Q: The target is a rubrerythrin diiron-binding domain-containing protein.

Target sequence: MSIIFSGSELLEVALGIERNGAAFYQALAEKTKNNSARAIYEHLAAEEVKHLKTFQGMLDAVANYQPPEGYAEEYRLYLKSLVDSSVFTDVASARQIAARVSSEVEALDIGIQAEKDSILFYTEMKNLVKPADHQVILTIINQERDHLNQLSQLKKQCPKLGNPLKLEESER

Starting antibody Fv, numbered sequentially along each chain: VH: QVQLVQSGGGVVQPGRSLKLSCLASGYSTTFYDMNWVKQRPGRGLEWIGRIDLSKGDTHYNQDFKDRFTISRDKSKNTLYLQMNSLRPEDTAVYYCAREFYLEPEDWGQGTLVTVSS VL: DIQMTQSPSTLSASVGDRVTITCKASENISIKLSWYQQKPGKAPKLLIYGAKSLDTGVPSRFSGSGSGTDFTLTISSLQPDDFATYYCGQGSNNRFTFGQGTKVEVK

Here is the predicted structure of the unmutated complex.
């Protein structure tokens, strides 16, 4: 199989990354019984959906996008390795992983890895998209960095929270 | 788990108006686009339009833009379809659907609207 | 403004048959195609997104393929639960367009 990352293929990968992340965080938000953790997961899922719309718009407009030739072969192998080593392979896998987690720490560790996966891929992808899209990609990278920070802070609070994934929903 | 519960349908005379409701429950509904879809008896699916529940931005199929308006009430997690100047060809089941993966994924149960004299 | 044309409009099949439904877009939509299943009196159910990715809980006998303008839904071995109407859909340019549907009937 040849490794080809045209502009449209890069954006198709980005769409997949965002779909998978959104599905993971949505599933965590539905599962957790801690209102503070739920709010964070809902925010993260909504941010991933915003990124989906952004990448969709880029894919709609990508008629003549071409990555730099000088990095094509070796760099494409590296990009494929990043994609193949991602924690999520599709939406069903992401939802299943979320359903299987047994603790908040486990959930947060998986989320942290997913944010790292996206940061790595988008950092490389920025070098390959057309210059008009660089600032938009950089904005998304910075938002993923903020997500990593938010998850890391919540993880540090886990001993104080007990097991937030087991808290009962409020009854009214 | 997201649930979409629809209401507001019924029998109405031509020329009248009707407002359909779609009540969303779940933690992700306020951040996603919502869609309305029409299906005439024995016919296919027809997309009416979408609304961003956060910003209120709307996009419509041009066939509906003049008579149908999509709106929401964020405080009630409710999506609305206002249908004006109803015609017999508006007789259909109307679905609301949450868009998550750029495609409608979670669907309401459908609301029947019958326009007859 | 993108039109989606499905074929066939109706298909008669028996349990165990391999079923193939096609969908053509009037312009290139990349992989932005989804497939839906609808049974009488029920809401549509998403089967496939991104041309080939199965939604959660969809049986592996369903598969999607294609990119650009030509797309295919395949049911490898039809089951009794699969008699239904199938729609393709696309969501480019902030609009959504359904195909006209393919009814899969008992032979």
């Amino acid at each position: 199989m040849s490794i080809i990352f045209s502009g449209s293929e890069l954006l198709e990968v980005a769409l997949g990354i965002e779909r998978n992340g959104a599905a993971f965080y949505q599933a965590l938000a539905e599962k957790t019984k801690n209102n503070s953790a739920r709010a964070i997961y809902e925010h993260l899922a909504a941010e991933e959906v915003k990124h989906l719309k952004t990448f969709q718009g880029m894919l709609d407009a990508v008629a003549n996008y071409q990555p730099p030739e000088g990095y094509a072969e070796e760099y494409r192998l590296y990009l494929k390795s990043l994609v193949d080593s991602s924690v999520f392979t599709d939406v069903a896998s992401a939802r299943q992983i979320a359903a299987r987690v047994s603790s908040e720490v486990e959930a947060l560790d998986i989320g942290i890895q997913a944010e790292k996966d996206s940061i790595l891929f988008y950092t490389e992808m920025k070098n390959l998209v057309k210059p008009a899209d660089h600032q938009v990609i950089l904005t998304i990278i910075n938002q993923e960095r903020d997500h990593l920070n938010q998850l890391s802070q919540l993880k540090k609070q886990c001993p104080k929270l007990g097991n937030p994934l087991k808290l009962e929903e409020s009854e009214r | 788990q997201v649930q979409l519960v629809q209401s507001g349908g019924g029998v109405v005379q031509p020329g009248r108006s009707l407002k359909l409701s779609c009540l969303a429950s779940g933690y992700s509904t306020t951040f996603y686009d919502m869609n309305w879809v029409k299906q005439r008896p024995g016919r296919g699916l027809e997309w009416i339009g979408r609304i961003d529940l956060s910003k209120g931005d709307t996009h419509y199929n041009q066939d509906f833009k003049d008579r149908f308006t999509i709106s929401r009430d964020k405080s009630k997690n409710t999506l609305y379809l206002q249908m004006n100047s109803l015609r017999p060809e508006d007789t259909a089941v109307y679905y609301c659907a949450r868009e998550f993966y750029l495609e409608p994924e979670d669907w309401g149960q459908g609301t029947l609207v019958t326009v007859s004299s | 403004d993108i039109q989606m044309t499905q074929s066939p409009s109706t298909l008669s099949a028996s349990v165990g048959d391999r079923v193939t439904i096609t969908c053509k877009a009037s312009e290139n939509i990349s992989i932005k195609l989804s497939w839906y299943q609808q049974k009488p009196g029920k809401a549509p159910k998403l089967l496939i997104y991104g041309a080939k990715s199965l939604d959660t809980g969809v049986p592996s006998r369903f598969s999607g393929s294609g990119s650009g303008t030509d797309f295919t839904l395949t049911i490898s071995s039809l089951q009794p639960d699969d008699f239904a109407t199938y729609y393709c859909g696309q969501g480019s340019n902030n609009r959504f367009t359904f195909g006209q549907g393919t009814k899969v009937e008992v032979k």

A: Every structure and effect on binding here is computed, and none is measured.

Q: Claim: light S30G makes a better binder than the starting design. Agree or disagree?

A: Disagree; it is predicted to bind far worse. Light Ser30, in CDR-L1, hydrogen-bonds to target Glu12 and rests against target Leu59. Glycine removes the hydroxyl and may loosen the loop, but no reliable binding pose emerges, so the cause is uncertain. The starting design remains the parent.

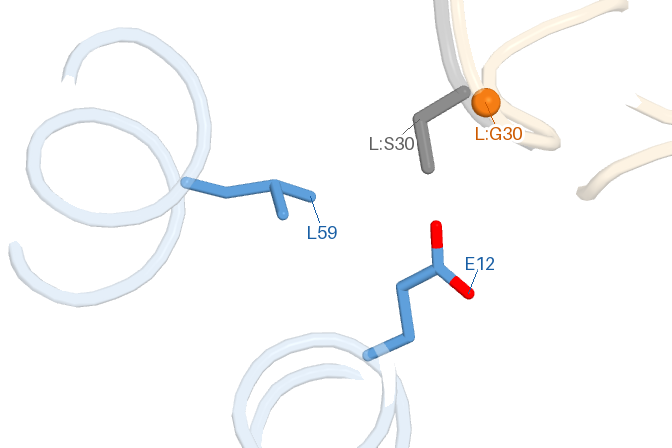
Light S30G, with the old residue in gray, the new one in orange, and target Glu12 and Leu59 in blue. Dashes in these pictures mark polar contacts in a single prediction; the discussion ignores those that don't recur across predictions.

Q: Does heavy Y101L tend to improve or spoil binding?

A: It improves predicted binding, and this design becomes the parent. Heavy Tyr101, in CDR-H3, touches target Arg19, Ala23, Val91 and Arg95, and hydrogen-bonds to the last. Leucine keeps the Arg19 and Val91 contacts and a backbone hydrogen bond to Arg19, trading the rest for target Leu52. A smaller, nonpolar side chain may fit this patch better.

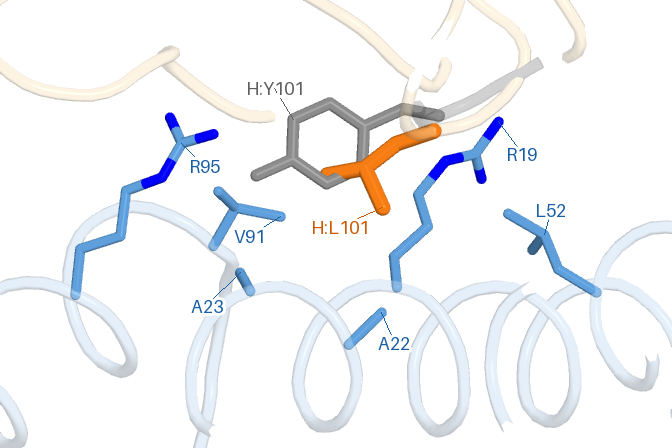
Heavy Y101L with target residues including Arg19, Leu52, Val91 and Arg95.

Q: Would heavy Y32R hurt the binder's grip?

A: Yes, it is expected to weaken it greatly. In the parent, heavy Tyr32 of CDR-H1 hydrogen-bonds to target Gln26. A flexible, positive side chain may be a poor substitute for the ring and its hydroxyl, though the modelled complex is too uncertain to show where arginine goes.

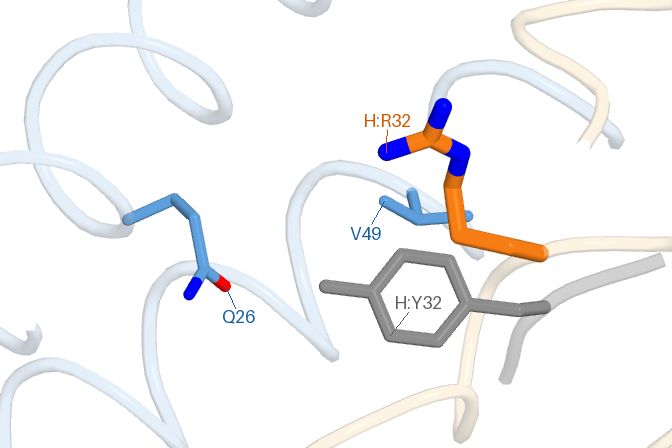
Heavy Y32R, laid onto the parent's pose, with target Gln26 and Val49.

Q: Is light I31L better, worse or a tie?

A: A predicted tie, so isoleucine stays. Either side chain at this CDR-L1 position lies against target Glu12. Leucine adds a backbone hydrogen bond to it, while heavy Glu103 loses its salt bridge to target Arg19. The two effects may cancel.

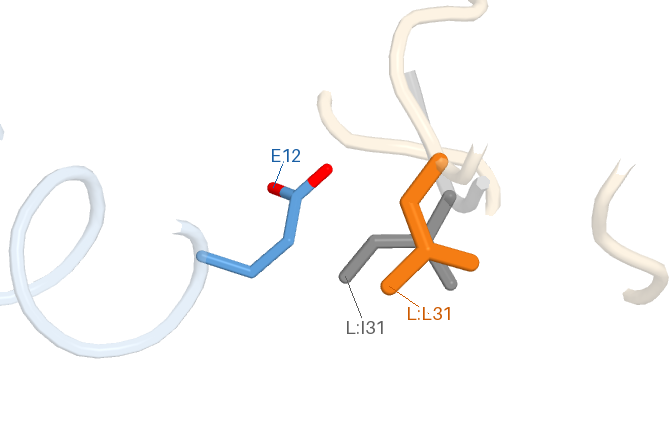
Light I31L beside target Glu12.

Q: Claim: heavy F100L binds better than the parent. Agree or disagree?

A: Agree, it is computed to bind better and is carried forward. Heavy Phe100, in CDR-H3, sits against target Ala22 and Gln26, whereas leucine makes a backbone hydrogen bond to Gln26. Nearby, heavy Leu102 gains contact with target Arg19 as heavy Leu101 loses its backbone bond to that residue. Removing the ring may let the loop settle more comfortably.

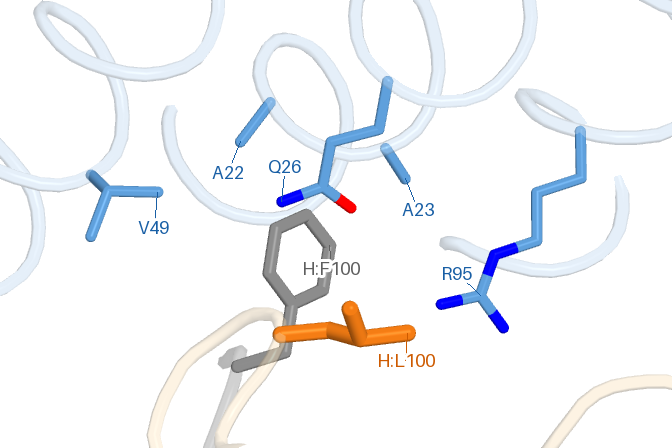
Heavy F100L with target residues including Ala22, Ala23 and Gln26.

Q: Does light Y49E help binding or spoil it?

A: It spoils predicted binding badly. Light Tyr49, a framework residue, lies against target Arg19 and Val91 and hydrogen-bonds to the Val91 backbone. Glutamate offers a salt bridge to Arg19 instead, and light Thr56 loses its hydrogen bond to target Arg95. The charge pair apparently cannot replace the ring's packing and reach.

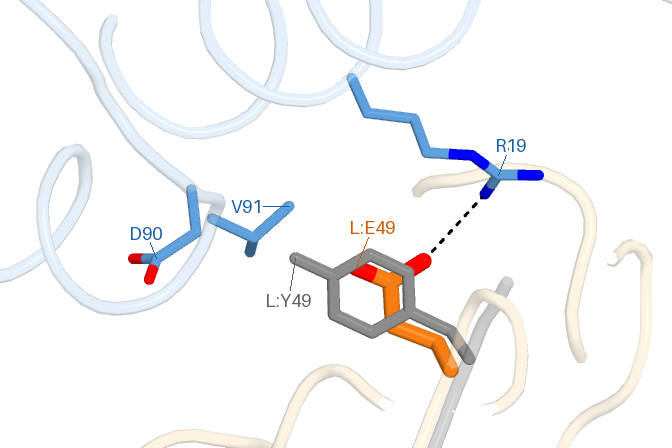
Light Y49E with target Arg19, Asp90 and Val91.

Q: Would heavy D33G loosen the hold on the target?

A: Yes, modelled binding weakens. Heavy Asp33, in CDR-H1, forms a salt bridge with target Lys53. Glycine makes no consistent contact and the antibody docks differently, suggesting that the charge pair helps position it.

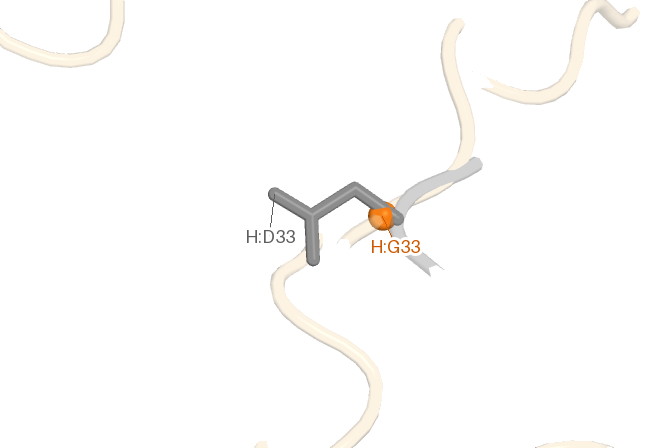
Heavy D33G, with the parent laid onto the new pose and no target residue close enough to draw.

Q: How would you tag heavy L102Q: better, worse or tie?

A: Worse, by a large predicted margin. Heavy Leu102, in CDR-H3, nestles among target Arg19, Leu52 and Gln56. Glutamine instead hydrogen-bonds to target Gln26 in a different pose. The original site probably favors a nonpolar side chain over an amide.

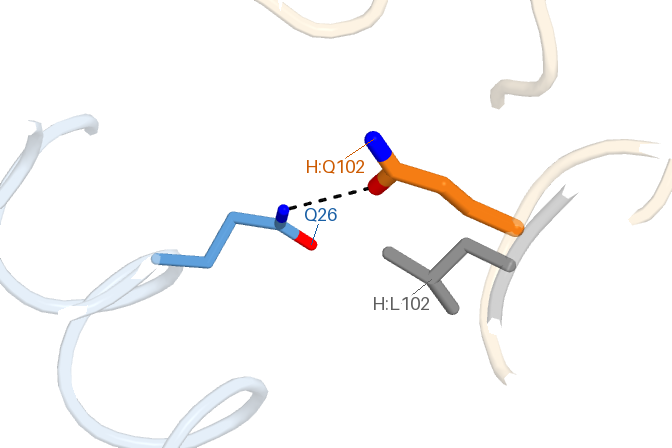
Heavy L102Q near target Gln26, with the parent laid onto the new pose.

Q: Claim: light K32S improves on the parent. Agree or disagree?

A: Agree; predicted binding improves, making this the new parent. Light Lys32, in CDR-L1, touches target Gln56 and Leu59 and forms a salt bridge with target Asp60. Serine hydrogen-bonds to Gln56 instead, while light Ser92 picks up a hydrogen bond to Asp60. A short polar group may fit better here, and exposed salt bridges often contribute little.

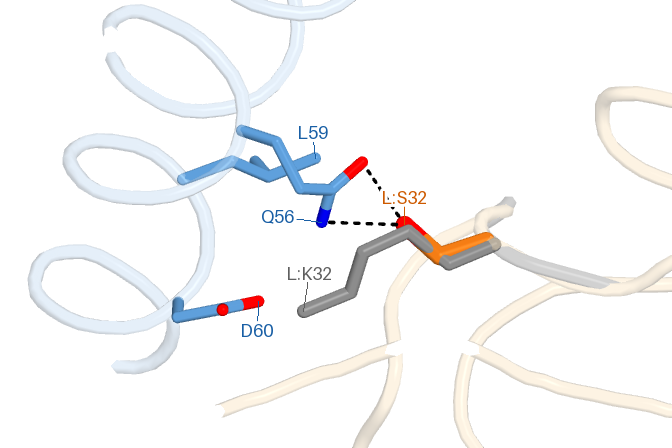
Light K32S with target Gln56, Leu59 and Asp60.

Q: Is light Y49N likely to improve binding or spoil it?

A: It is predicted to spoil it severely. Asparagine only grazes target Arg19 and Val91 and lacks tyrosine's bond to the Val91 backbone. Other contacts go too, including heavy Glu99's salt bridge to target Lys53. As with glutamate, a smaller polar residue seems unable to fill the ring's place.

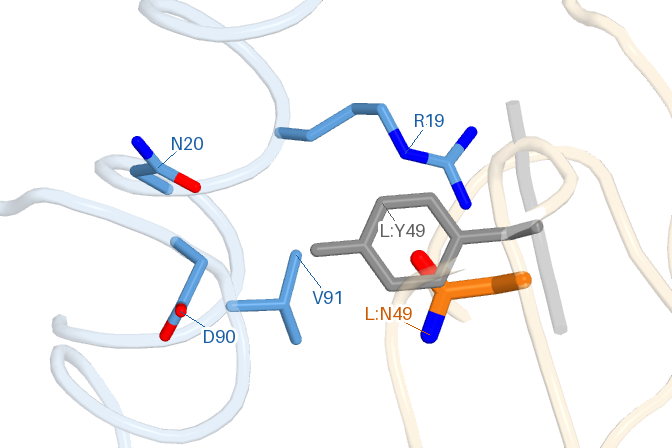
Light Y49N with target Arg19, Asn20, Asp90 and Val91.

Q: Would light S92A hurt the grip?

A: No, computed binding holds about steady, and the parent is kept. Light Ser92, in CDR-L3, hydrogen-bonds to target Asp60, which alanine merely brushes, while heavy Tyr27 gains contact with target Glu42. That hydrogen bond looks dispensable, so it is unlikely to explain the benefit of light K32S alone.

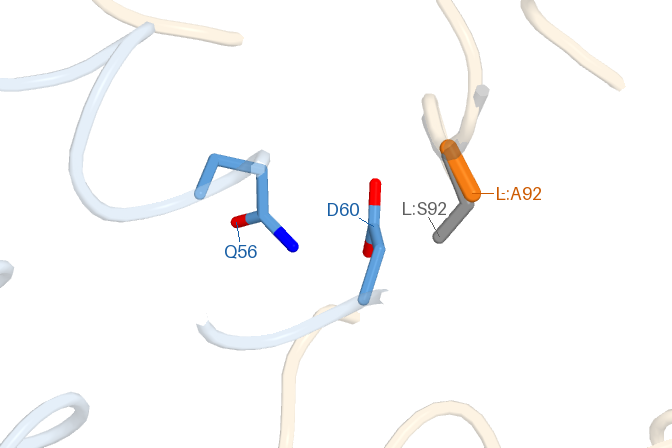
Light S92A with target Gln56 and Asp60.

Q: Better, worse or tie for heavy D33S?

A: Far worse, by prediction. The salt bridge to target Lys53 disappears, the pose changes, and serine hardly reaches target Arg19. Together with the glycine result, this suggests that the position needs its negative charge.

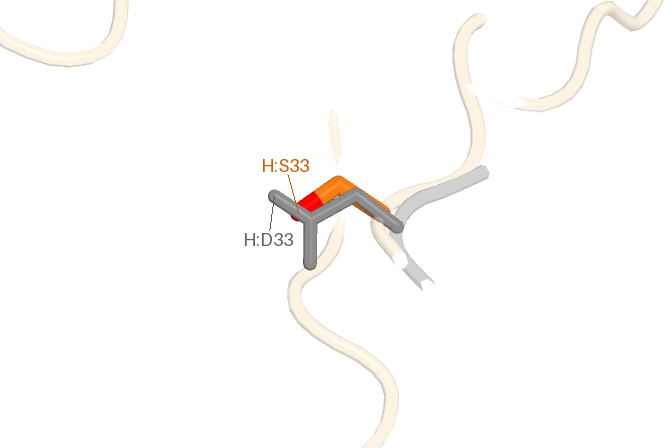
Heavy D33S, with the parent laid onto the new pose and no target residue near enough to show.

Q: Claim: heavy L100F, restoring phenylalanine, beats the parent. Agree or disagree?

A: Disagree; it is expected to bind worse. The ring contacts target Ala22, Ala23 and Gln26, and heavy Leu101 regains its backbone bond to target Arg19. However, the backbone bond to Gln26 goes, as do heavy Leu102's contact with Arg19 and heavy Glu99's salt bridge to target Lys53. Leucine again seems to suit the loop as a whole.

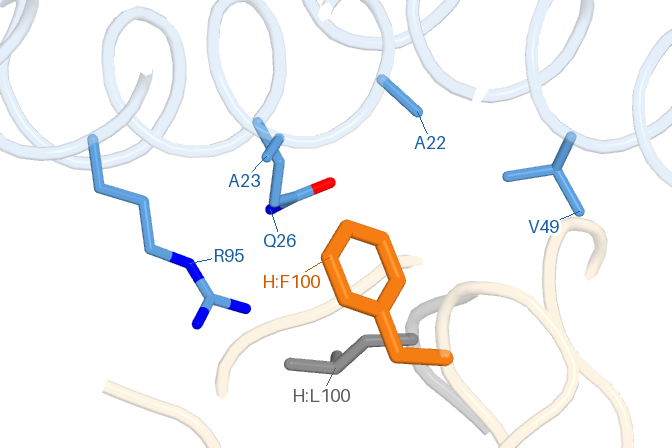
Heavy L100F with target residues including Ala22, Ala23 and Gln26.

Q: Does heavy E103F tend to strengthen or weaken binding?

A: It weakens modelled binding sharply. Heavy Glu103, in CDR-H3, pairs with target Arg19, whereas phenylalanine meets target Val49 in a different pose. Light I31L loses the same salt bridge and still ties, so the bulky ring may matter as well as the missing charge.

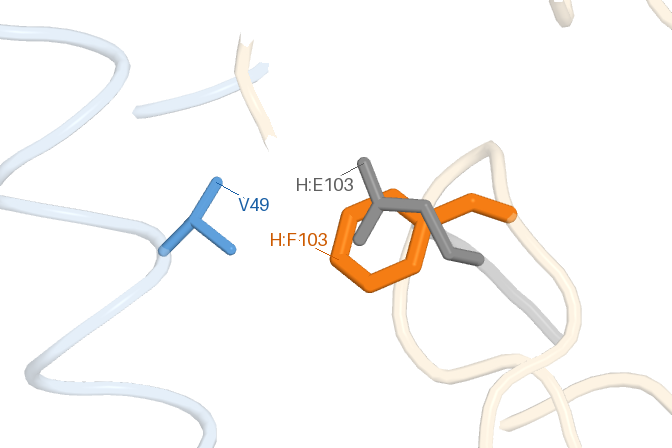
Heavy E103F near target Val49, with the parent laid onto the new pose.

Q: Which design is best overall?

A: The one carrying heavy F100L, heavy Y101L and light K32S. It is predicted to bind far better than the start, with a confidently modelled interface.

Its sequence: VH: QVQLVQSGGGVVQPGRSLKLSCLASGYSTTFYDMNWVKQRPGRGLEWIGRIDLSKGDTHYNQDFKDRFTISRDKSKNTLYLQMNSLRPEDTAVYYCARELLLEPEDWGQGTLVTVSS VL: DIQMTQSPSTLSASVGDRVTITCKASENISISLSWYQQKPGKAPKLLIYGAKSLDTGVPSRFSGSGSGTDFTLTISSLQPDDFATYYCGQGSNNRFTFGQGTKVEVK

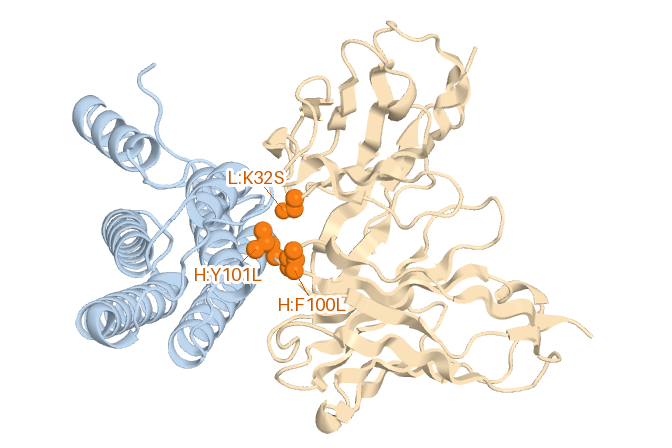
The final complex, with the target pale blue, the binder pale orange and the changed side chains as orange spheres.

Q: What does this target want from a binder?

A: The predictions favor leucines at heavy positions 100 to 102, the first bonding through its backbone to target Gln26 and the others packing around target Arg19 and Leu52. They favor acidic side chains at heavy 33 and 103, facing target Lys53 and Arg19, and tyrosines at heavy 32 and light 49, facing target Gln26 and Val91. Serines suit light 30 and 32, bonding to target Glu12 and Gln56, while light 31 and 92 each tolerate a conservative change.

They disfavor aromatic rings at heavy 100, 101 and 103, glutamine at heavy 102, glycine at light 30, removing the charge at heavy 33, and swapping either tyrosine for a charged or small polar residue.